# A nanobody against the tryptophan loop of a DUF6922 protein

A tryptophan sits in a loop of the target, a DUF6922 domain-containing protein from Candidatus Beckwithbacteria, with helices on either side. This was the site addressed by a 122-residue nanobody. Every structure and every verdict on binding here came from computation, and none from experiment.

Target sequence: MIPKHLPKKFYKFFWDTPLEQLNLDTHRRYVAERLLENGNVESVVWLKKTFGKDFIIGIVKTSRSISRKTANFFHNIYNIPKEEILCFQEDFRQKHRQIWID

Starting nanobody: QVQLQESGGGLVQAGGSLRLSCAASGNNVKKYSMGWYRQAPGKERELVAGISYYRITNYADSVKGRFTISRDNAKNTVYLQMNSLKPEDTAVYYCAVHVPRPGSIPGTDLYWGQGTQVTVSS

Predicted structure:
Amino acid sequence: MIPKHLPKKFYKFFWDTPLEQLNLDTHRRYVAERLLENGNVESVVWLKKTFGKDFIIGIVKTSRSISRKTANFFHNIYNIPKEEILCFQEDFRQKHRQIWID
Amino acid sequence: QVQLQESGGGLVQAGGSLRLSCAASGNNVKKYSMGWYRQAPGKERELVAGISYYRITNYADSVKGRFTISRDNAKNTVYLQMNSLKPEDTAVYYCAVHVPRPGSIPGTDLYWGQGTQVTVSS
């Protein structure tokens, strides 16, 4: 069951978000990406309890918004093959590099 | 549309203090989150401290306990009190405002100030 509100102890990870417009169901990808990238252990445990492990694995595989460091951490934790993780693909990395350089 | 005016940078000895100010103007800036970022030569720009309209704060680990972000919503101004400054804090400090993208919740766009130099000498 998805709670109506983000726990207040995690508000600091969303200081730049208009929280009054945040819906945990429709914006679950955004919430997950933010907590995986910027959260703490407690927030990742909450993600797993709230949305399930398979959801987290899916985010790690497909996210364009998490760092290689974050992807590598969860690759090791959940034994996700690196070839299944988008941010490790050569084409994805080159596109991100061009955007960042310019 | 959005304009940011930073002030308060300068040269200070290690252990000293500075107070940065950033005034925001433009349409619809009153309720947006604001933050201070910094960039040292040859390094990526990094978040130092952020604050929402409702005063929810976030701090980089390297500045916790030493820096305090605050805001005056009536003036659309955010402040960074920097205490116990270290040479490692030397950087250009940028104010930013986080503007929600229309129709694309929960994303935001960043609008940057010109930056103010902070130099901490040993």
């Amino acid at each position: 069951m998805i709670p109506k509100h983000l726990p207040k102890k995690f508000y600091k990870f969303f200081w730049d978000t208009p929280l009054e417009q945040l819906n945990l169901d429709t914006h679950r990808r955004y919430v997950a990406e933010r907590l995986l990238e910027n959260g703490n252990v407690e927030s990742v445990v909450w993600l797993k309890k709230t949305f399930g492990k398979d959801f987290i694995i899916g985010i790690v595989k497909t996210s364009r918004s998490i760092s290689r460091k974050t992807a590598n951490f969860f690759h090791n934790i959940y034994n996700i093959p690196k070839e299944e993780i988008l941010c490790f693909q050569e084409d994805f990395r080159q596109k991100h590099r061009q955007i960042w350089i310019d | 549309q959005v304009q940011l005016q930073e002030s308060g940078g300068g040269l200070v000895q290690a252990g000293g203090s500075l107070r940065l100010s950033c005034a925001a103007s433009g349409n619809n800036v009153k309720k947006y989150s604001m933050g201070w970022y910094r960039q040292a030569p040859g390094k990526e720009r990094e978040l130092v401290a952020g604050i929402s309209y409702y005063r929810i704060t976030n701090y980089a680990d390297s500045v916790k306990g030493r820096f305090t972000i605050s805001r005056d919503n009536a003036k659309n101004t955010v402040y960074l009190q920097m205490n116990s400054l270290k040479p490692e804090d030397t950087a250009v400090y940028y104010c930013a405002v986080h503007v929600p993208r229309p129709g694309s919740i929960p994303g935001t766009d960043l609008y940057w100030g010109q930056g103010t130099q902070v130099t901490v000498s040993s």

Numbering runs sequentially along each chain, without antibody conventions. At the start, the binder's Ser33, Leu47, Ile56, Asn58 and His98 surrounded target Trp15, while its CDR3 residues Pro100, Ile105 and Pro106 reached target Pro18, Gln21, His27 and Tyr30. All changes were made in the binder, each on the best design so far, called the incumbent.

## Across the CDR loops

Trial 1 combined Ser33Ala, Ile56Trp and Pro106Gly, and was predicted to be helpful. Ala33 kept serine's packing against target Trp15 and Asp16 but lost its hydrogen bond to the Trp15 backbone. Ile56 had touched target Tyr11 and Trp15, whereas Trp56 rested on Tyr11 alone. Gly106 gave up proline's packing on target His27 and only grazed Tyr30. Elsewhere, binder Ser52 gained contact with Trp15, and Ile105 with target Thr17 and Pro18. The trial could not apportion credit, and all three changes entered the incumbent.

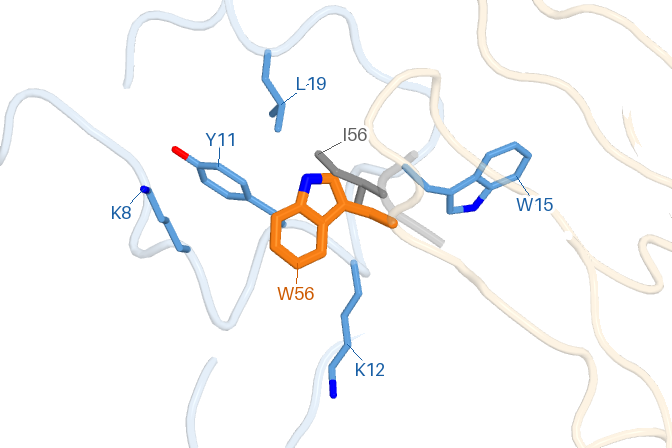
Ile56Trp near target Tyr11, Lys12 and Trp15, with the old side chain gray, the new one orange and target residues blue. These views use one predicted model apiece and draw its polar contacts as dashes; some don't hold up in repeat predictions, and the text doesn't count them.

## CDR2 beside Tyr11, Lys12 and Trp15

Thr57Ala, in trial 2, was computed to be favorable and was carried forward. Both side chains only brushed target Lys12, but neighboring Asn58 now packed against that lysine. Removing threonine's branch may have let this stretch of CDR2 settle differently.

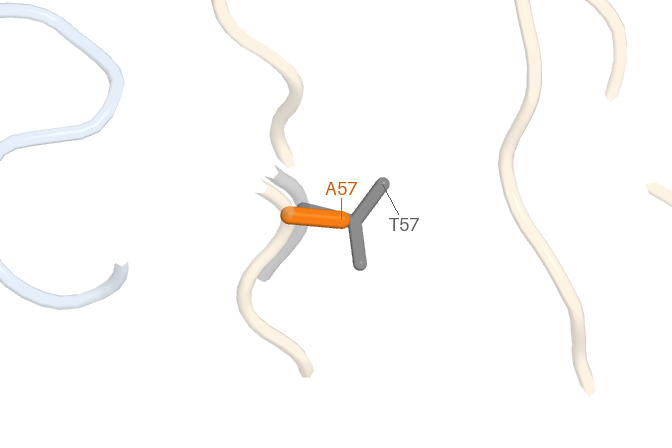
Thr57Ala, with no target residue close enough to be drawn.

Trial 3 tried Trp56Val, which was predicted to be harmful. Valine still met target Tyr11 and added Lys12. A broad indole ring probably covers a tyrosine better than a short branched chain does, so touching more residues need not mean a better fit.

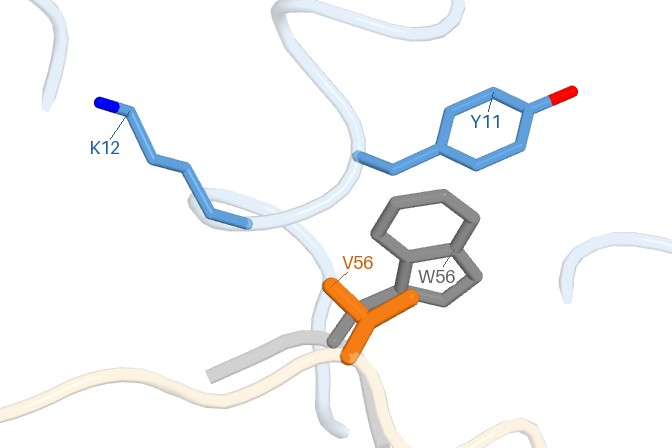
Trp56Val with target Tyr11 and Lys12.

In trial 4, Ser52Arg, Ala57Leu and Asn58Arg together were computed to be strongly unfavorable. No reliable binding arrangement emerged. Ser52 had lain against target Trp15, Ala57 just beside Lys12, and Asn58 against both. Crowding from the larger side chains was plausible, but no single change could be blamed.

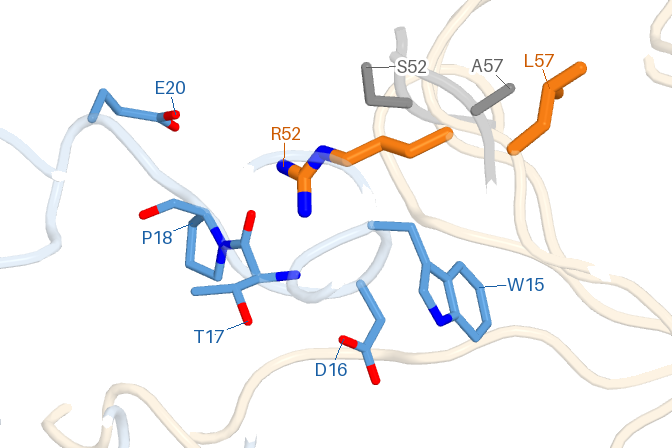
Ser52Arg and Ala57Leu, with target Trp15, Asp16, Thr17, Pro18 and Glu20.

Gly50Arg alone made up trial 5 and was predicted to be very harmful. Glycine had made only glancing contact with target Trp15, and the variant could not be placed with confidence. The absence of a side chain here probably left room for the tryptophan, room that a long, charged arginine would fill.

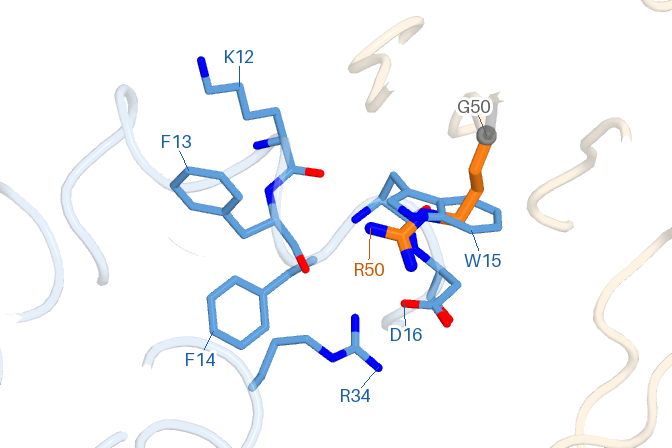
Gly50Arg laid onto the earlier design's pose, with target Lys12, Phe13, Phe14, Trp15, Asp16 and Arg34.

Trial 6, Ala57Trp, was computed to be highly unfavorable. Like alanine, tryptophan scarcely reached target Lys12, so contacts did not explain the drop. Since alanine had also outdone threonine, bulk here may disturb the shape of CDR2.

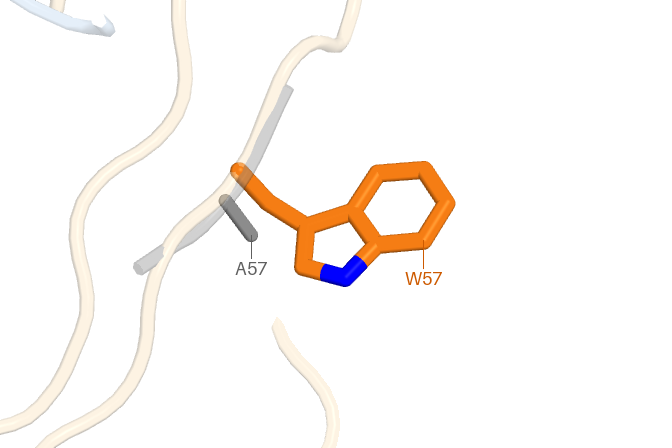
Ala57Trp, with no target residue near enough to show.

Trp56Thr was predicted to be harmful in trial 7. Threonine touched target Tyr11 and Lys12, as valine had, while binder Asn58 lost Lys12 and His98 lost target Asp16. Both small replacements had now fallen short, supporting the inference that tryptophan's broad surface mattered.

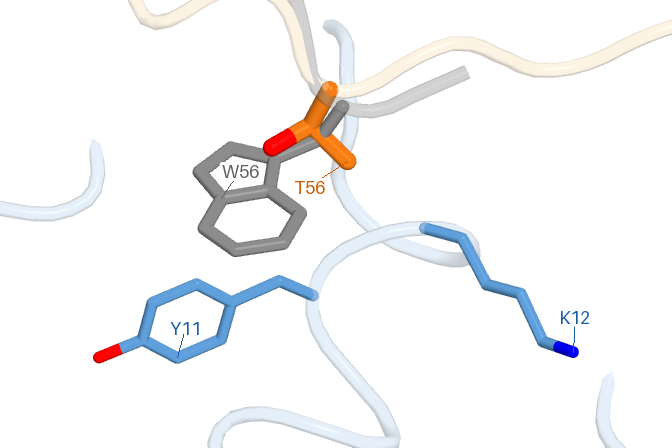
Trp56Thr beside target Tyr11 and Lys12.

## The surroundings of Trp15 and Asp16

Trial 8 restored the original serine through Ala33Ser, a change computed to be unfavorable. Alanine had packed against target Trp15 and Asp16. Serine kept only Trp15 and did not recover its earlier hydrogen bond, and binder Asn58 again lost target Lys12. A hydroxyl without a partner is costly to bury, which may explain the preference for alanine in this incumbent.

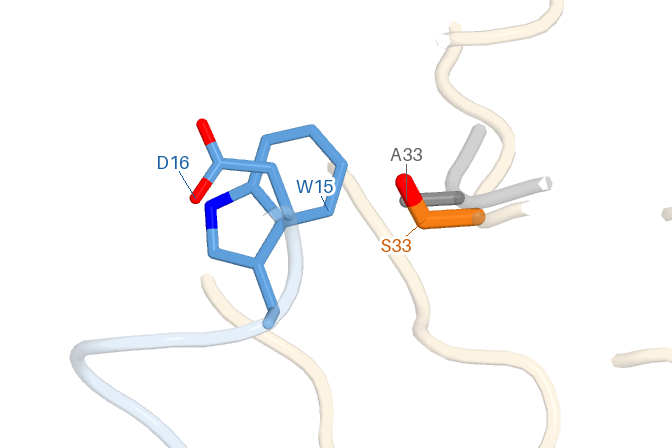
Ala33Ser with target Trp15 and Asp16.

Ser52Leu, Trp56Phe and Asn58Phe formed trial 9 and were predicted to be severely harmful. The incumbent's contacts from these positions to target Tyr11, Lys12 and Trp15 gave way to an uncertain placement. As in trial 4, both 52 and 58 had grown, so the result said little about Phe56 itself.

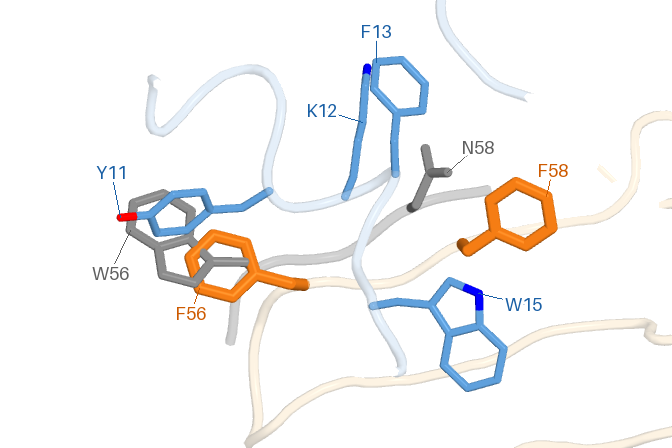
Trp56Phe and Asn58Phe, with target Tyr11, Lys12, Phe13 and Trp15.

## The tryptophan loop and the patch from Thr17 to Tyr30

Trial 10 brought together Gly50Met, Ala57Ser and Ile105Val, a set computed to be very unfavorable. The model found no dependable complex. Methionine added bulk beside target Trp15, and serine added a hydroxyl near Lys12. Valine shortened an isoleucine that had spanned target Thr17, Pro18, Gln21, Leu22, His27 and Tyr30. Crowding at 50 or lost coverage at 105 could each have contributed.

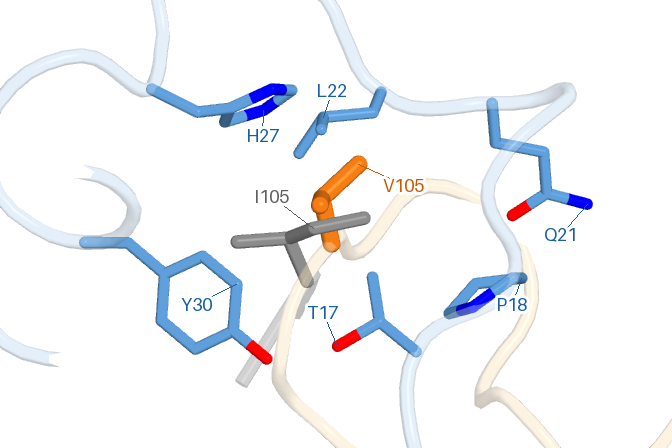
Ile105Val among target Thr17, Pro18, Gln21, Leu22, His27 and Tyr30.

For trial 11, Ala33Ser, Ile51Leu and Ile105Val were predicted to be highly harmful. These chemically modest changes left no trustworthy pose. Serine at 33, against target Trp15 and Asp16, had done less damage alone. That pointed toward Ile51, at the fringe of Trp15, toward the broadly packed Ile105, or toward the combination.

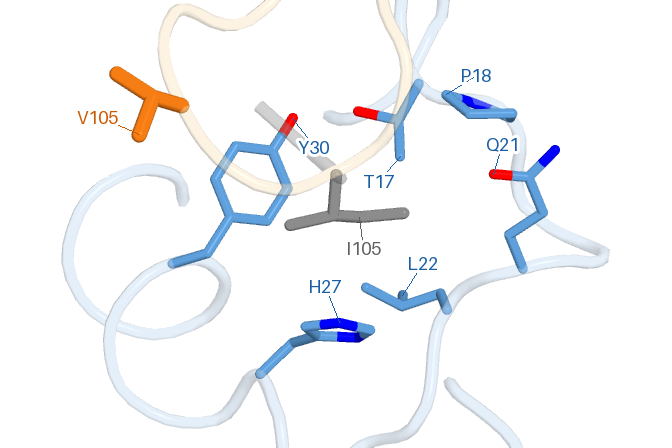
Ile105Val laid onto the earlier design's pose, with target Thr17, Pro18, Gln21, Leu22, His27 and Tyr30.

## CDR3 and CDR2 on either side of Trp15

His98Phe, the sole change in trial 12, was computed to be strongly unfavorable. Histidine had packed against target Trp15 and Asp16, but phenylalanine retained only Trp15, and binder Asn58 lost target Lys12. Histidine's polar ring probably suited a spot between an indole and a carboxylate better than a pure hydrocarbon ring did.

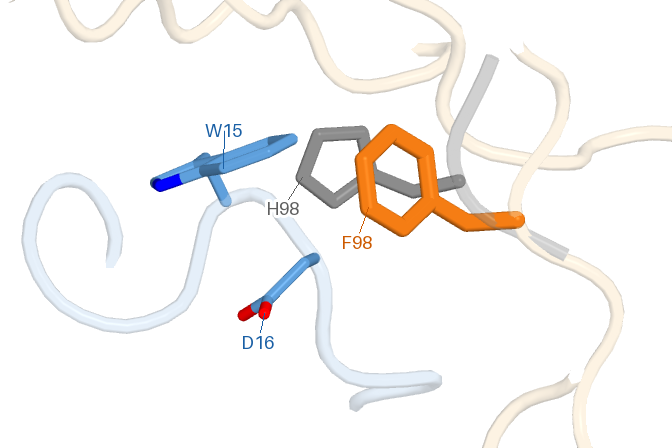
His98Phe next to target Trp15 and Asp16.

Trial 13 joined Trp56Thr, Asn58Tyr and His98Asn, and was predicted to be very harmful. Thr56 again met target Tyr11 and Lys12, and Asn98 kept histidine's partners. Tyr58 retained Lys12 and Trp15, added target Phe13 and Asn38, and hydrogen-bonded to the Asn38 backbone. These richer contacts did not explain the result, although Thr56 had already been a liability alone.

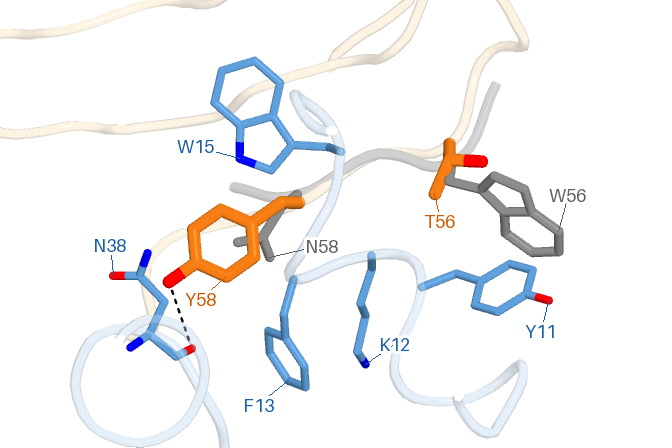
Asn58Tyr and Trp56Thr, with target Tyr11, Lys12, Phe13, Trp15 and Asn38.

Gly50Lys, Ile51Phe and Gly106Lys were computed to be severely unfavorable in trial 14. Positions 50 and 51 had skimmed target Trp15, and 106 had skimmed Tyr30, but the variant had no convincing placement. Every side chain tried at 50 had now accompanied that outcome, consistent with a need for space, though only arginine was tested alone.

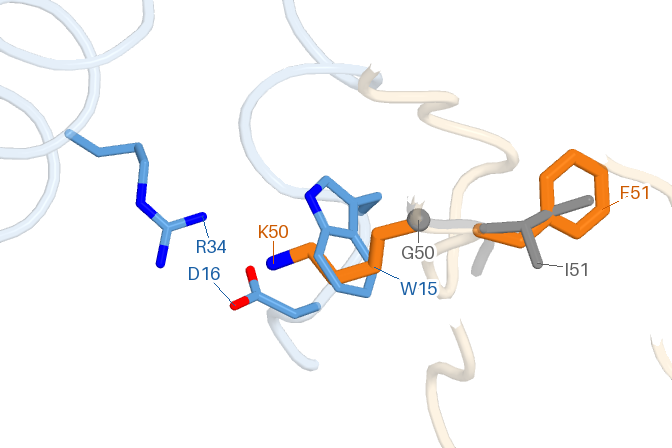
Ile51Phe and Gly50Lys laid onto the earlier design's pose, with target Trp15, Asp16 and Arg34.

## The edges of the interface and its supports

Trial 15 isolated Ile51Leu, which was predicted to be highly harmful. Both isomers made only marginal contact with target Trp15, so the interface offered no explanation. This position usually faces a nanobody's core, where isoleucine's shape may brace CDR2. The change could have accounted for much of the loss in trial 11.

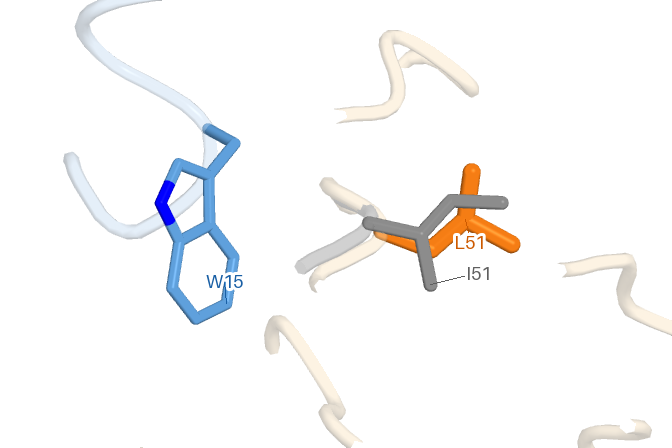
Ile51Leu with target Trp15.

Thr108Tyr, in trial 16, was computed to be unfavorable. Threonine had hardly reached target Asp16, whereas tyrosine packed against it. The ring may have shielded the carboxylate from water without offering a hydrogen bond in return.

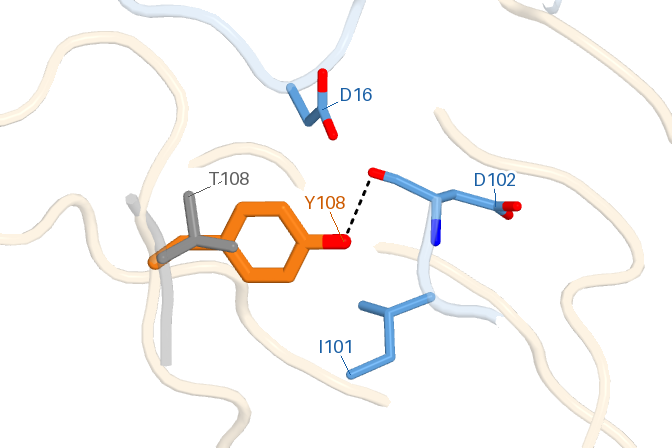
Thr108Tyr with target Asp16, Ile101 and Asp102.

In trial 17, Ala33Leu, Met34Phe and Ile105Leu were predicted to be very harmful. No credible complex was obtained. Leu33 may have crowded target Trp15 and Asp16, Phe34 enlarged a usually buried residue at the margin of Trp15, and Leu105 reshaped the side chain covering the Thr17 to Tyr30 patch. Their effects could not be separated.

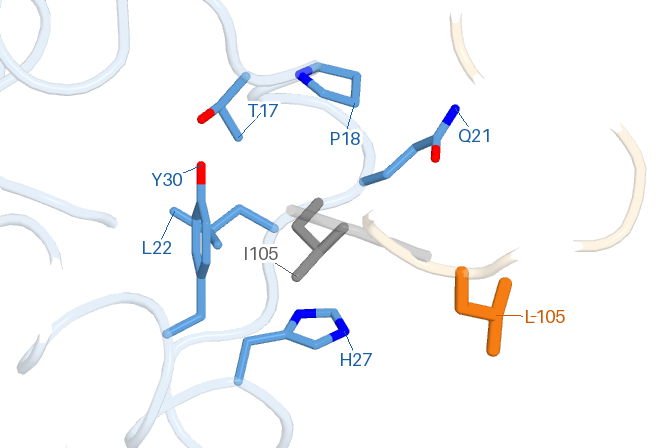
Ile105Leu laid onto the earlier design's pose, with target Thr17, Pro18, Gln21, Leu22, His27 and Tyr30.

Trial 18 introduced Tyr54Glu, which was computed to be favorable and joined the incumbent. Neither residue held a lasting contact with the target. Long-range attraction to its lysine-rich N-terminal region was conceivable, but the contacts gave no reason for the gain.

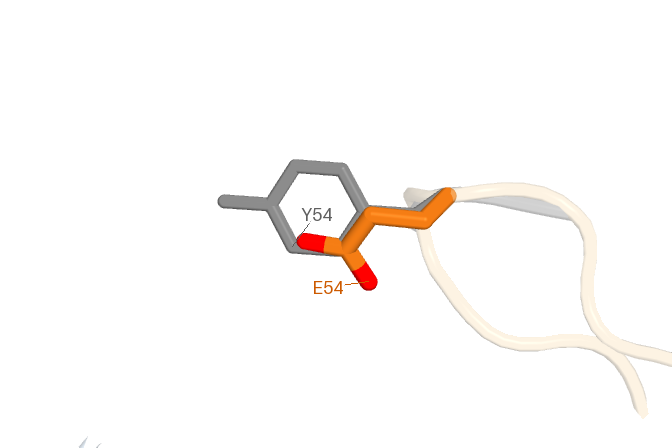
Tyr54Glu, with no target residue within drawing range.

## The whole interface

The best design carried Ser33Ala, Tyr54Glu, Ile56Trp, Thr57Ala and Pro106Gly. It was predicted to be far more favorable than the start, with moderate confidence in the modelled interface.

Final nanobody: QVQLQESGGGLVQAGGSLRLSCAASGNNVKKYAMGWYRQAPGKERELVAGISYERWANYADSVKGRFTISRDNAKNTVYLQMNSLKPEDTAVYYCAVHVPRPGSIGGTDLYWGQGTQVTVSS

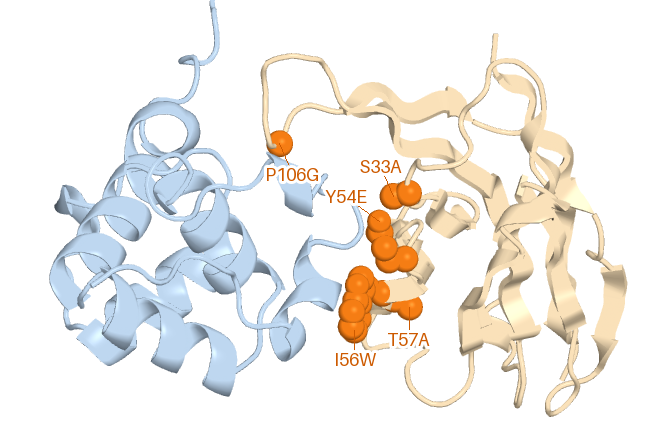
The final complex, with the target pale blue, the binder pale orange and side chains that differ from the start as orange spheres.

## What this target wants from a binder

The predictions favored a close fit around target Trp15, supplied by binder Ala33, Leu47, Ser52 and His98, with Gly50 apparently leaving room. Alanine was preferred to serine at 33, and polar histidine to phenylalanine at 98, both beside target Asp16. Target Tyr11 was best served by a large aromatic Trp56, while Asn58 lay against target Lys12. In CDR3, Pro100 covered target Pro18, and hydrophobic Ile105 spanned Thr17, Gln21, Leu22, His27 and Tyr30. Leu47 and Pro100 were never varied, and 52, 58 and 105 changed only in combinations, so their requirements remained less certain.

Away from the main contacts, the predictions favored isoleucine at 51, a small alanine at 57 and glutamate at 54. They argued against bulk at 50 or 57, small branched residues at 56, tyrosine at 108, and enlarging 52 and 58 together.